Redesigning a minibinder against holo-[acyl-carrier-protein] synthase

A lone tyrosine stands among the residues of this site on Aliivibrio fischeri holo-[acyl-carrier-protein] synthase, a surface made mostly of strands that mix hydrophobic, hydroxyl-bearing and acidic side chains. The binder is a helical protein of 66 residues. All structures and binding effects here are computed predictions, not experimental observations.

Target sequence: MAIVGLGTDIAEIERVEKALSRSGDAFAERILSQSEFEIYQELKQKGRFLAKRFAAKEAASKALGTGIAHGVTFHDFTISNDENGKPMLTLSGKALELSQKSHIANIHLTISDERHYAVATVIFES

Starting binder: MSLSEEYRELAELFEKQGGNPAIVEFMKEQARSFEKIEKEHPEMRPVLAPQRKVLEKMRKKLEKKQ

Folding the sequences together gives this model.
């Protein structure tokens, strides 16, 4: 077992809420995969939800070593929940390709938030 | 321990086990970044606790490695 990547990101909820106010659902669609967007549409606290997903995907892209760049997009990452509500991260596209080259076998995702901030950490383990 | 201290401990342990130097340096950079955040914004410590705990579990897992 070895750590092959990790990243932590902090997102300011108010900045995400301002972006939503300015651009509406189009902003959310840039960040969220289709399955995530369908959940987002039913939520009351849309800004908080989006900030958590933004922080998580930024952390994951840092853990890959790329950031959201070099062919890696926000849509390469999908966050869902298991039966107990634990957040799970699924990779696709370029992010999946890179993860396979790095022999990533386990993904640890942690998301937390408070009034002003959402924080996420991603650890990739081979 | 704080998140900063956990990153630093993880970096030291990973380095002693012959871990990738680039990852060790990244852990140290994260330790420095969160030390500043935790000092300047102590209200963030409860928010960072879950992050600290995931690193703690990883560190303990590495400590048990054969």
């Amino acid at each position: 077992m070895a750590i092959v990547g990790l990243g932590t990101d902090i997102a300011e909820i108010e900045r995400v809420e301002k972006a939503l106010s300015r651009s509406g659902d189009a902003f959310a669609e840039r960040i969220l995969s289709q399955s995530e967007f369908e959940i987002y549409q039913e939520l009351k606290q849309k800004g908080r939800f989006l900030a958590k997903r933004f922080a998580a995907k930024e952390a994951a892209s840092k853990a890959l070593g790329t950031g959201i760049a070099h062919g890696v997009t926000f849509h390469d990452f999908t966050i869902s929940n298991d039966e107990n509500g634990k957040p799970m991260l699924t990779l696709s596209g370029k992010a999946l390709e890179l993860s396979q080259k790095s022999h990533i076998a386990n993904i640890h995702l942690t998301i937390s938030d408070e009034r002003h901030y959402a924080v996420a950490t991603v650890i990739f383990e081979s | 321990m704080s998140l900063s201290e956990e990153y630093r401990e993880l970096a030291e342990l990973f380095e002693k086990q012959g871990g990738n130097p680039a990852i060790v340096e990244f852990m140290k950079e994260q330790a420095r970044s969160f030390e500043k955040i935790e000092k300047e914004h102590p209200e963030m410590r409860p928010v960072l606790a879950p992050q600290r705990k995931v690193l703690e579990k990883m560190r303990k897992k590495l400590e048990k490695k054969q």

Each design is built on the current lead, initially the starting binder, and compared with it. Residues belong to the binder unless marked as the target's.

1. What does reversing a charge in helix 3 with K61E do? Result: it is expected to help, and this becomes the current lead. K61 touches target M1 and forms a salt bridge with target E125, whereas E61 has no lasting partner. The contacts do not explain the gain.

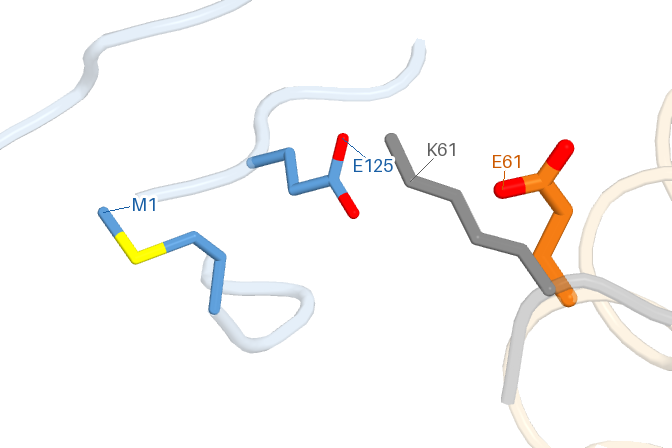
K61E beside target M1 and E125, with the old side chain gray, the new one orange and target residues blue. These views use one predicted model apiece and draw its polar contacts as dashes; some don't hold up in repeat predictions, and the text doesn't count them.

2. How does F26Y+M58I fare, in helices 2 and 3? Result: little change is predicted, so the lead stays. Y26 keeps the phenylalanine's contacts with target L6 and G7 and adds target K62. The shorter I58 still meets target I3 and I123 but loses target H108.

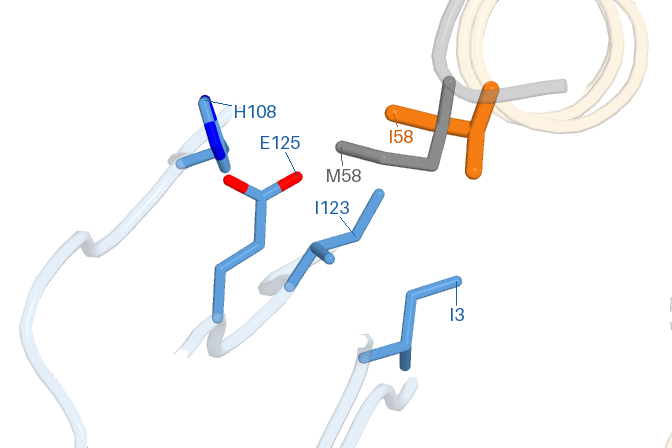
M58I with target I3, H108, I123 and E125.

3. What about F26W+V54N, a larger ring in helix 2 and an amide in helix 3? Result: the pair is expected to hurt and is dropped. In the lead, F26 lies against target L6 and G7, and V54 against target T110. The new design cannot be placed reliably, leaving no contacts to interpret.

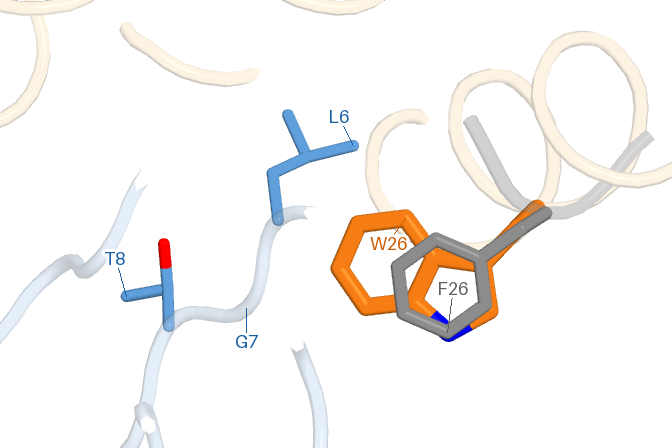
F26W with target L6, G7 and T8.

4. Does swapping charges in helix 1 with E12K+K16E matter? Result: predicted binding is about the same, and the lead stands. Neither position engages the target steadily before or after, which probably explains the indifference.

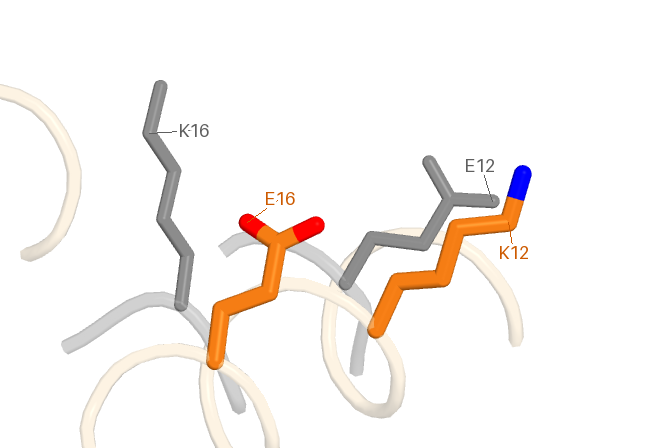
E12K+K16E, with no target residue near enough to draw.

5. What follows from F26Y+Q51H? Result: this design is expected to help and takes the lead. In helix 3, H51 preserves the glutamine's hydrogen bonds to target S112, T121 and the V119 backbone, loses that to the target T121 backbone, and extends its packing to target T110, I111 and T121. Position 26 moves from target L6 and G7 to target K62 and G65. A flat, polar ring plausibly suits these hydroxyl-rich strands, though the gain belongs to the pair.

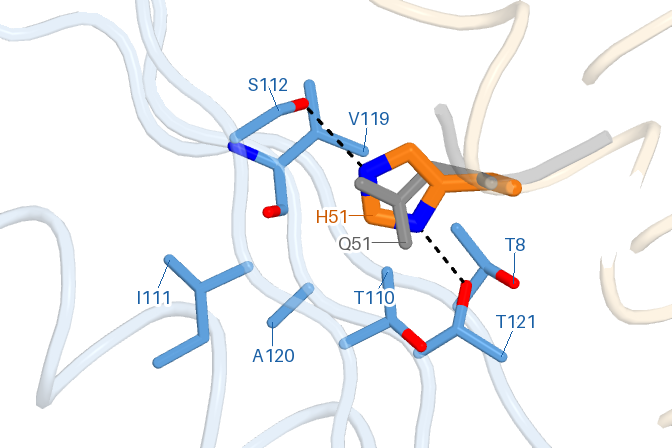
Q51H among target T110, I111, S112, V119 and T121.

6. How do two asparagines, Y26N+V54N, compare? Result: they are expected to hurt, and neither is kept. Y26 rests on target K62 and G65, while N26 only grazes target L6 and K62. Position 54 trades packing against target I123 for a hydrogen bond to target T110. Lost packing at either position could be responsible.

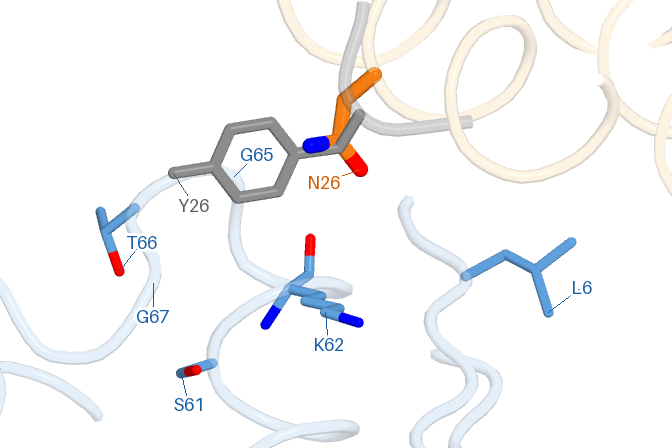
Y26N near target L6, K62 and G65.

7. What happens with I23Y+L62N, in helices 2 and 3? Result: the predicted effect is neutral, leaving the lead in place. Y23 stays on target G5 and exchanges the isoleucine's contacts with target L64 and G65 for a hydrogen bond to the target L6 backbone. N62 gives up the leucine's contact with target I3. Gains and losses may cancel.

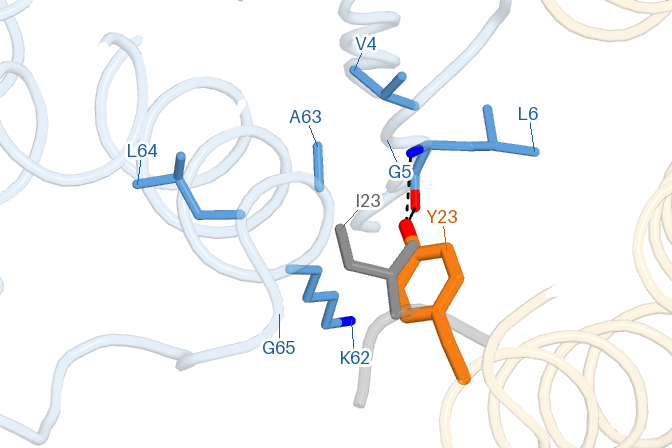
I23Y with target G5, L6, L64 and G65.

8. What does trimming two side chains with A22G+V47A do? Result: no real difference is expected, and the lead is retained. In helix 2, G22 loses the alanine's contact with target G65. In helix 3, A47 sheds the valine's packing against target S112, D113 and V119, but still touches target E114. Its backbone hydrogen bond to target S112 survives and may matter more than side-chain bulk.

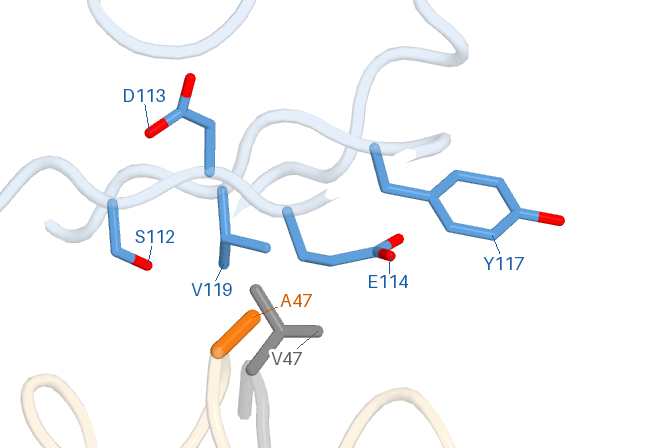
V47A beside target S112, D113, E114 and V119.

9. Suppose helix 2 loses a ring and helix 3 gains one, with F34M+V54Y? Result: the combination is expected to hurt and is set aside. F34 covers target T8 and I10, but M34 reaches only the former. Y54 leaves target I123 to lean on and hydrogen-bond with target T110. Reduced hydrophobic contact at either position may be the cost.

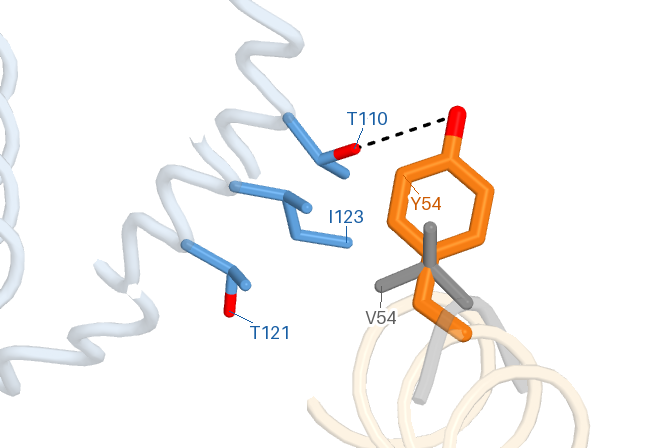
V54Y with target T110, T121 and I123.

10. And V54Q alone? Result: it is expected to help greatly, giving a new lead. Like valine, glutamine lies against target I123, a contact that N54 and Y54 lack. Elsewhere, L10, I23 and Y26 pick up target I3, V4 and L6, respectively, while I23 leaves target G5 and L64. A flexible amide may suit this partly polar patch, but the unchanged local contact does not explain so large a gain.

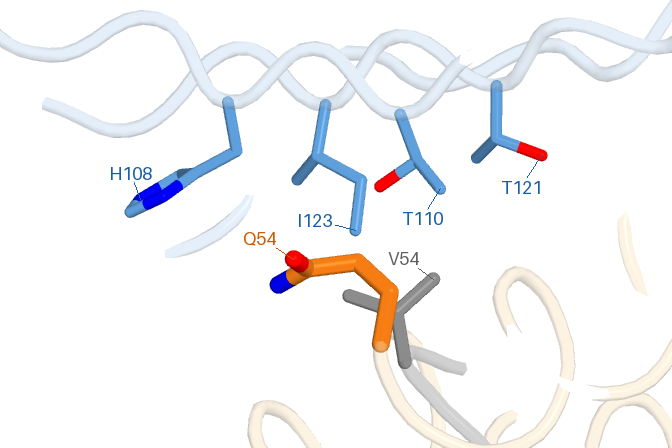
V54Q near target H108, T110, T121 and I123.

11. Where does the conservative pair F34Y+M58L land? Result: the pair is expected to help, and both substitutions carry forward. Y34 keeps the ring against target T8 and I10 and adds a hydrogen bond to that threonine. L58 touches target I3 as well as the methionine's partner, target I123. Either addition could contribute.

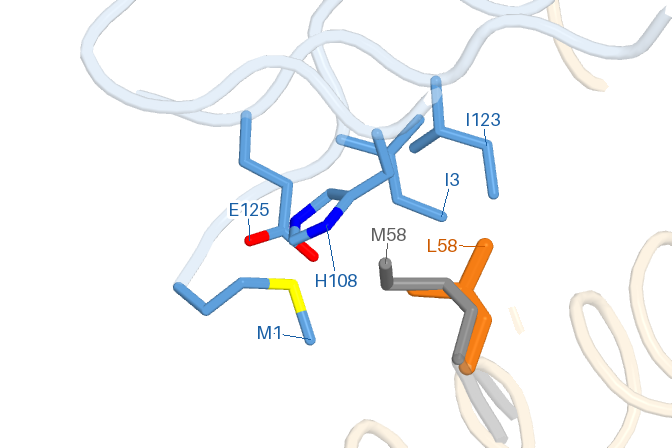
M58L with target I3, H108 and I123.

12. What is the effect of I23F in helix 2? Result: it is expected to hurt badly, so I23 stays. Isoleucine sits on target I3 and V4, whereas phenylalanine shifts to target G5 and L6. F14 also loses target I3, and Y26 loses target L6 and G7. The ring may displace its neighbors, although tyrosine is tolerated here in design 7, on an earlier lead and alongside L62N, so size alone is an incomplete explanation.

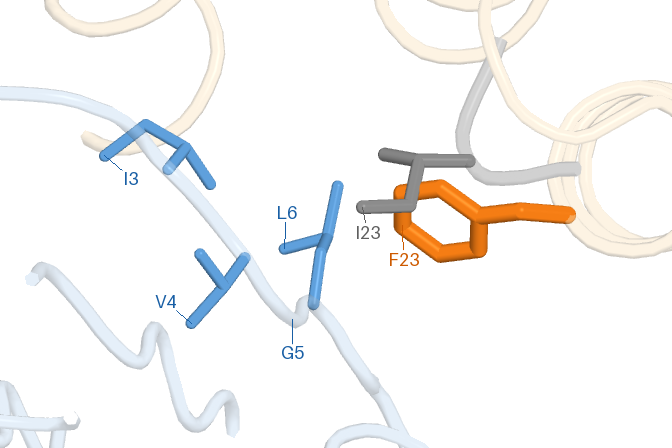
I23F along target I3, V4, G5 and L6.

13. How does V47A+E61K perform in helix 3? Result: it is expected to help slightly and becomes the current lead. E61 sits near the like-charged target E125, and lysine restores the salt bridge. A47 again loses packing but keeps its backbone hydrogen bond to target S112. Charge pairing is a tempting explanation, but design 1 favors the opposite substitution, so any such benefit seems to depend on context.

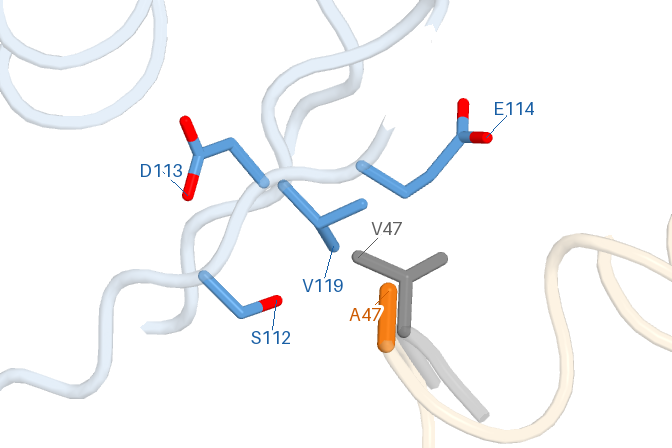
V47A with target S112, D113, E114 and V119.

14. Does A22G make a difference by itself? Result: essentially none is predicted, and alanine remains. Neither residue has a stable target contact in this lead, so removing the methyl group probably costs the interface little.

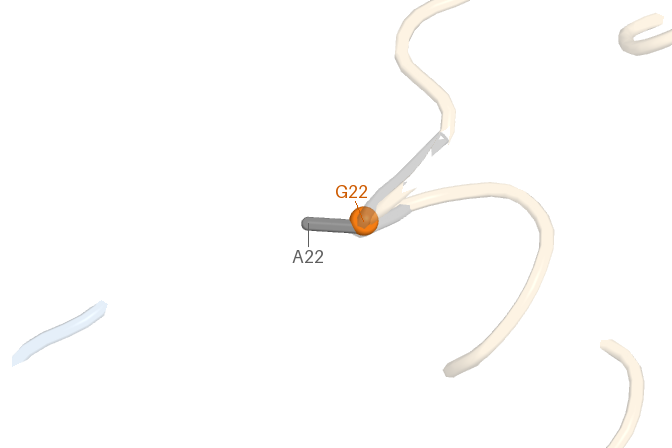
A22G, with no target residue close enough to show.

15. What comes of Q54L+K65Q in helix 3? Result: predicted binding holds level, and the lead is unchanged. Q54 by now hydrogen-bonds to target T110. Leucine forfeits that bond, keeps target I123 and adds target H108 and T121, so packing may compensate. Q65 retains the lysine's hydrogen bond to the target M1 backbone and also rests against that residue.

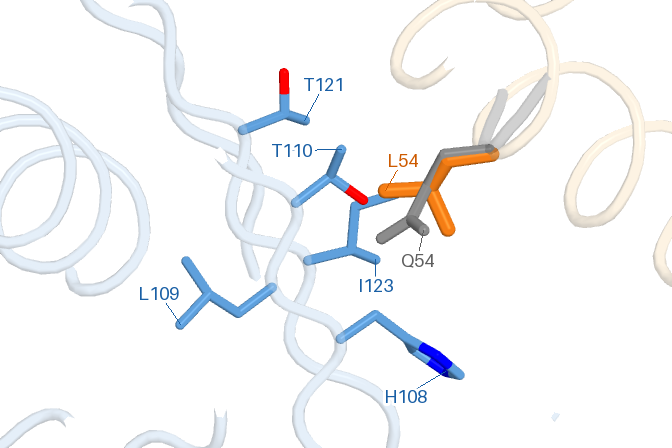
Q54L among target H108, T110, T121 and I123.

16. What if helix 3 carries H51V+K65W? Result: this is expected to hurt severely and is discarded. V51 touches only target V119, losing the histidine's hydrogen bonds and wider packing. W65 loses the bond to the target M1 backbone and finds no steady replacement. More is lost at position 51, but this design cannot separate the two effects.

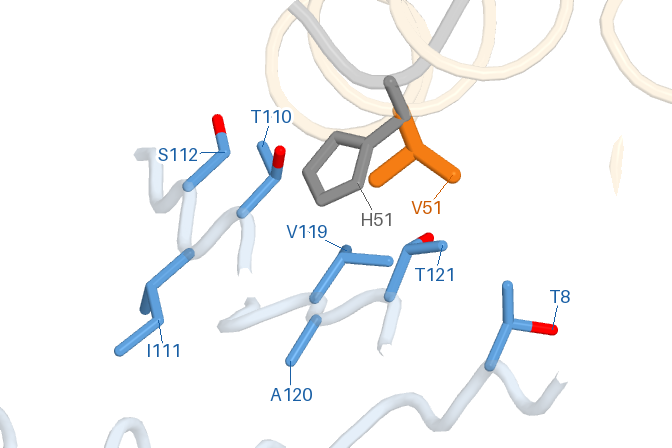
H51V with target T110, S112, V119 and T121.

17. How about Y7F+E35K, in helices 1 and 2? Result: the pair is expected neither to help nor to hurt, and is not adopted. F7 keeps the tyrosine's contact with target L6 and adds target T8, suggesting that the hydroxyl is dispensable. Position 35 has no lasting contact with either charge.

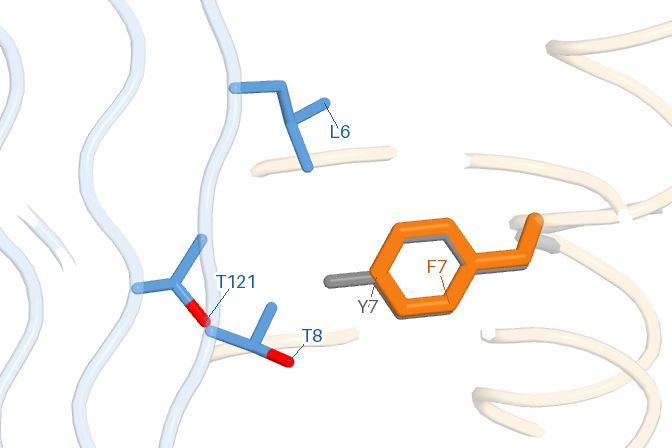
Y7F near target L6, T8 and T121.

18. What does adding a charge to helix 2 with Q30K do? Result: the prediction hardly moves, so Q30 stays. Both long side chains rest against target T8, and the lysine finds no salt bridge, which may be why they behave alike.

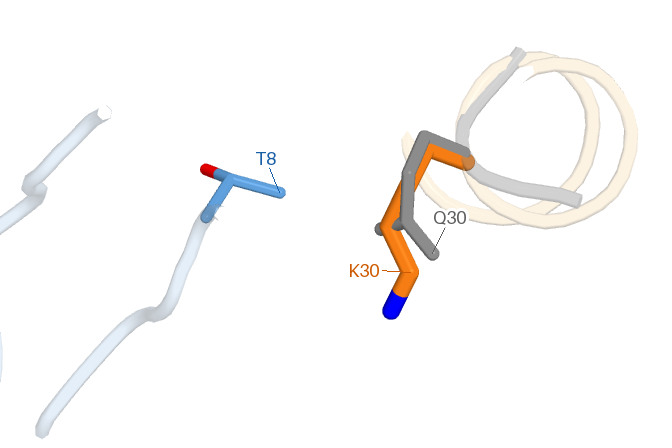
Q30K beside target T8.

19. How does H51L fare on its own? Result: it is expected to hurt greatly, and histidine is kept. Leucine touches target T8 and T121, but its side chain cannot hydrogen-bond to target S112, T121 or the V119 backbone. Y34 also loses its bond to target T8. Since glutamine and histidine both bond to these strands and valine and leucine do not, polar bonding is the likely requirement at position 51.

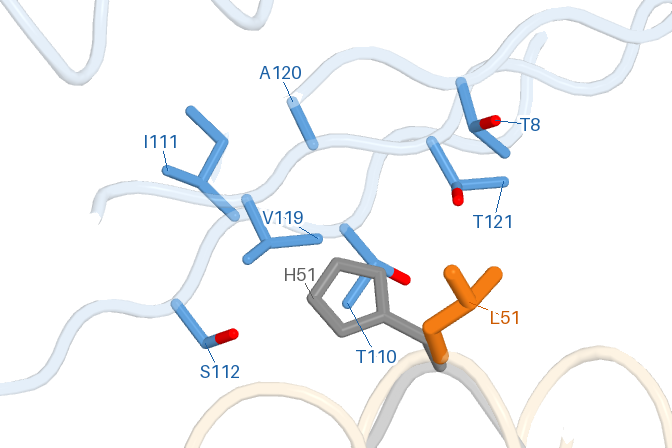
H51L among target T8, S112, V119 and T121.

The best design overall is design 13, which carries F26Y+F34Y+V47A+Q51H+V54Q+M58L, with position 61 back at lysine. It is predicted to bind far better than the start, and its interface is modelled with confidence.

Final binder: MSLSEEYRELAELFEKQGGNPAIVEYMKEQARSYEKIEKEHPEMRPALAPHRKQLEKLRKKLEKKQ

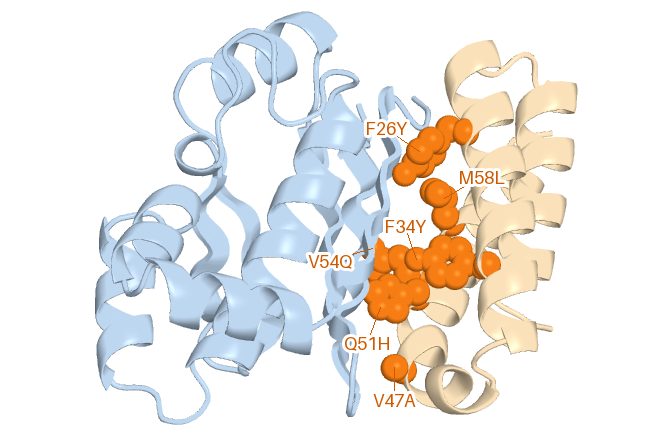
The final complex, with the target pale blue, the binder pale orange and side chains that differ from the start as orange spheres.

The predictions favor a binder with a polar anchor flanked by hydrophobic packing. In helix 3, that means histidine at 51, bonding to target S112, T121 and the V119 backbone. Position 54 does best with a side chain that keeps contact with target I123: glutamine gives a large predicted gain, and leucine matches it when paired with K65Q. Leucine at 58 spans target I3 and I123, while position 47 can be small because it bonds through its backbone. In helix 2, the favored arrangement is isoleucine at 23 against target I3 and V4, with tyrosines at 26 and 34 along the target strand from L6 to I10, though neither tyrosine is tested alone.

The predictions argue against aliphatic residues at 51 and phenylalanine at 23. Less certainly, because they appear only in pairs, they also disfavor tryptophan or asparagine at 26, methionine at 34, and asparagine or tyrosine at 54. Charge changes at 12, 16, 30 and 35 offer no expected benefit, and position 61 shows no consistent charge preference.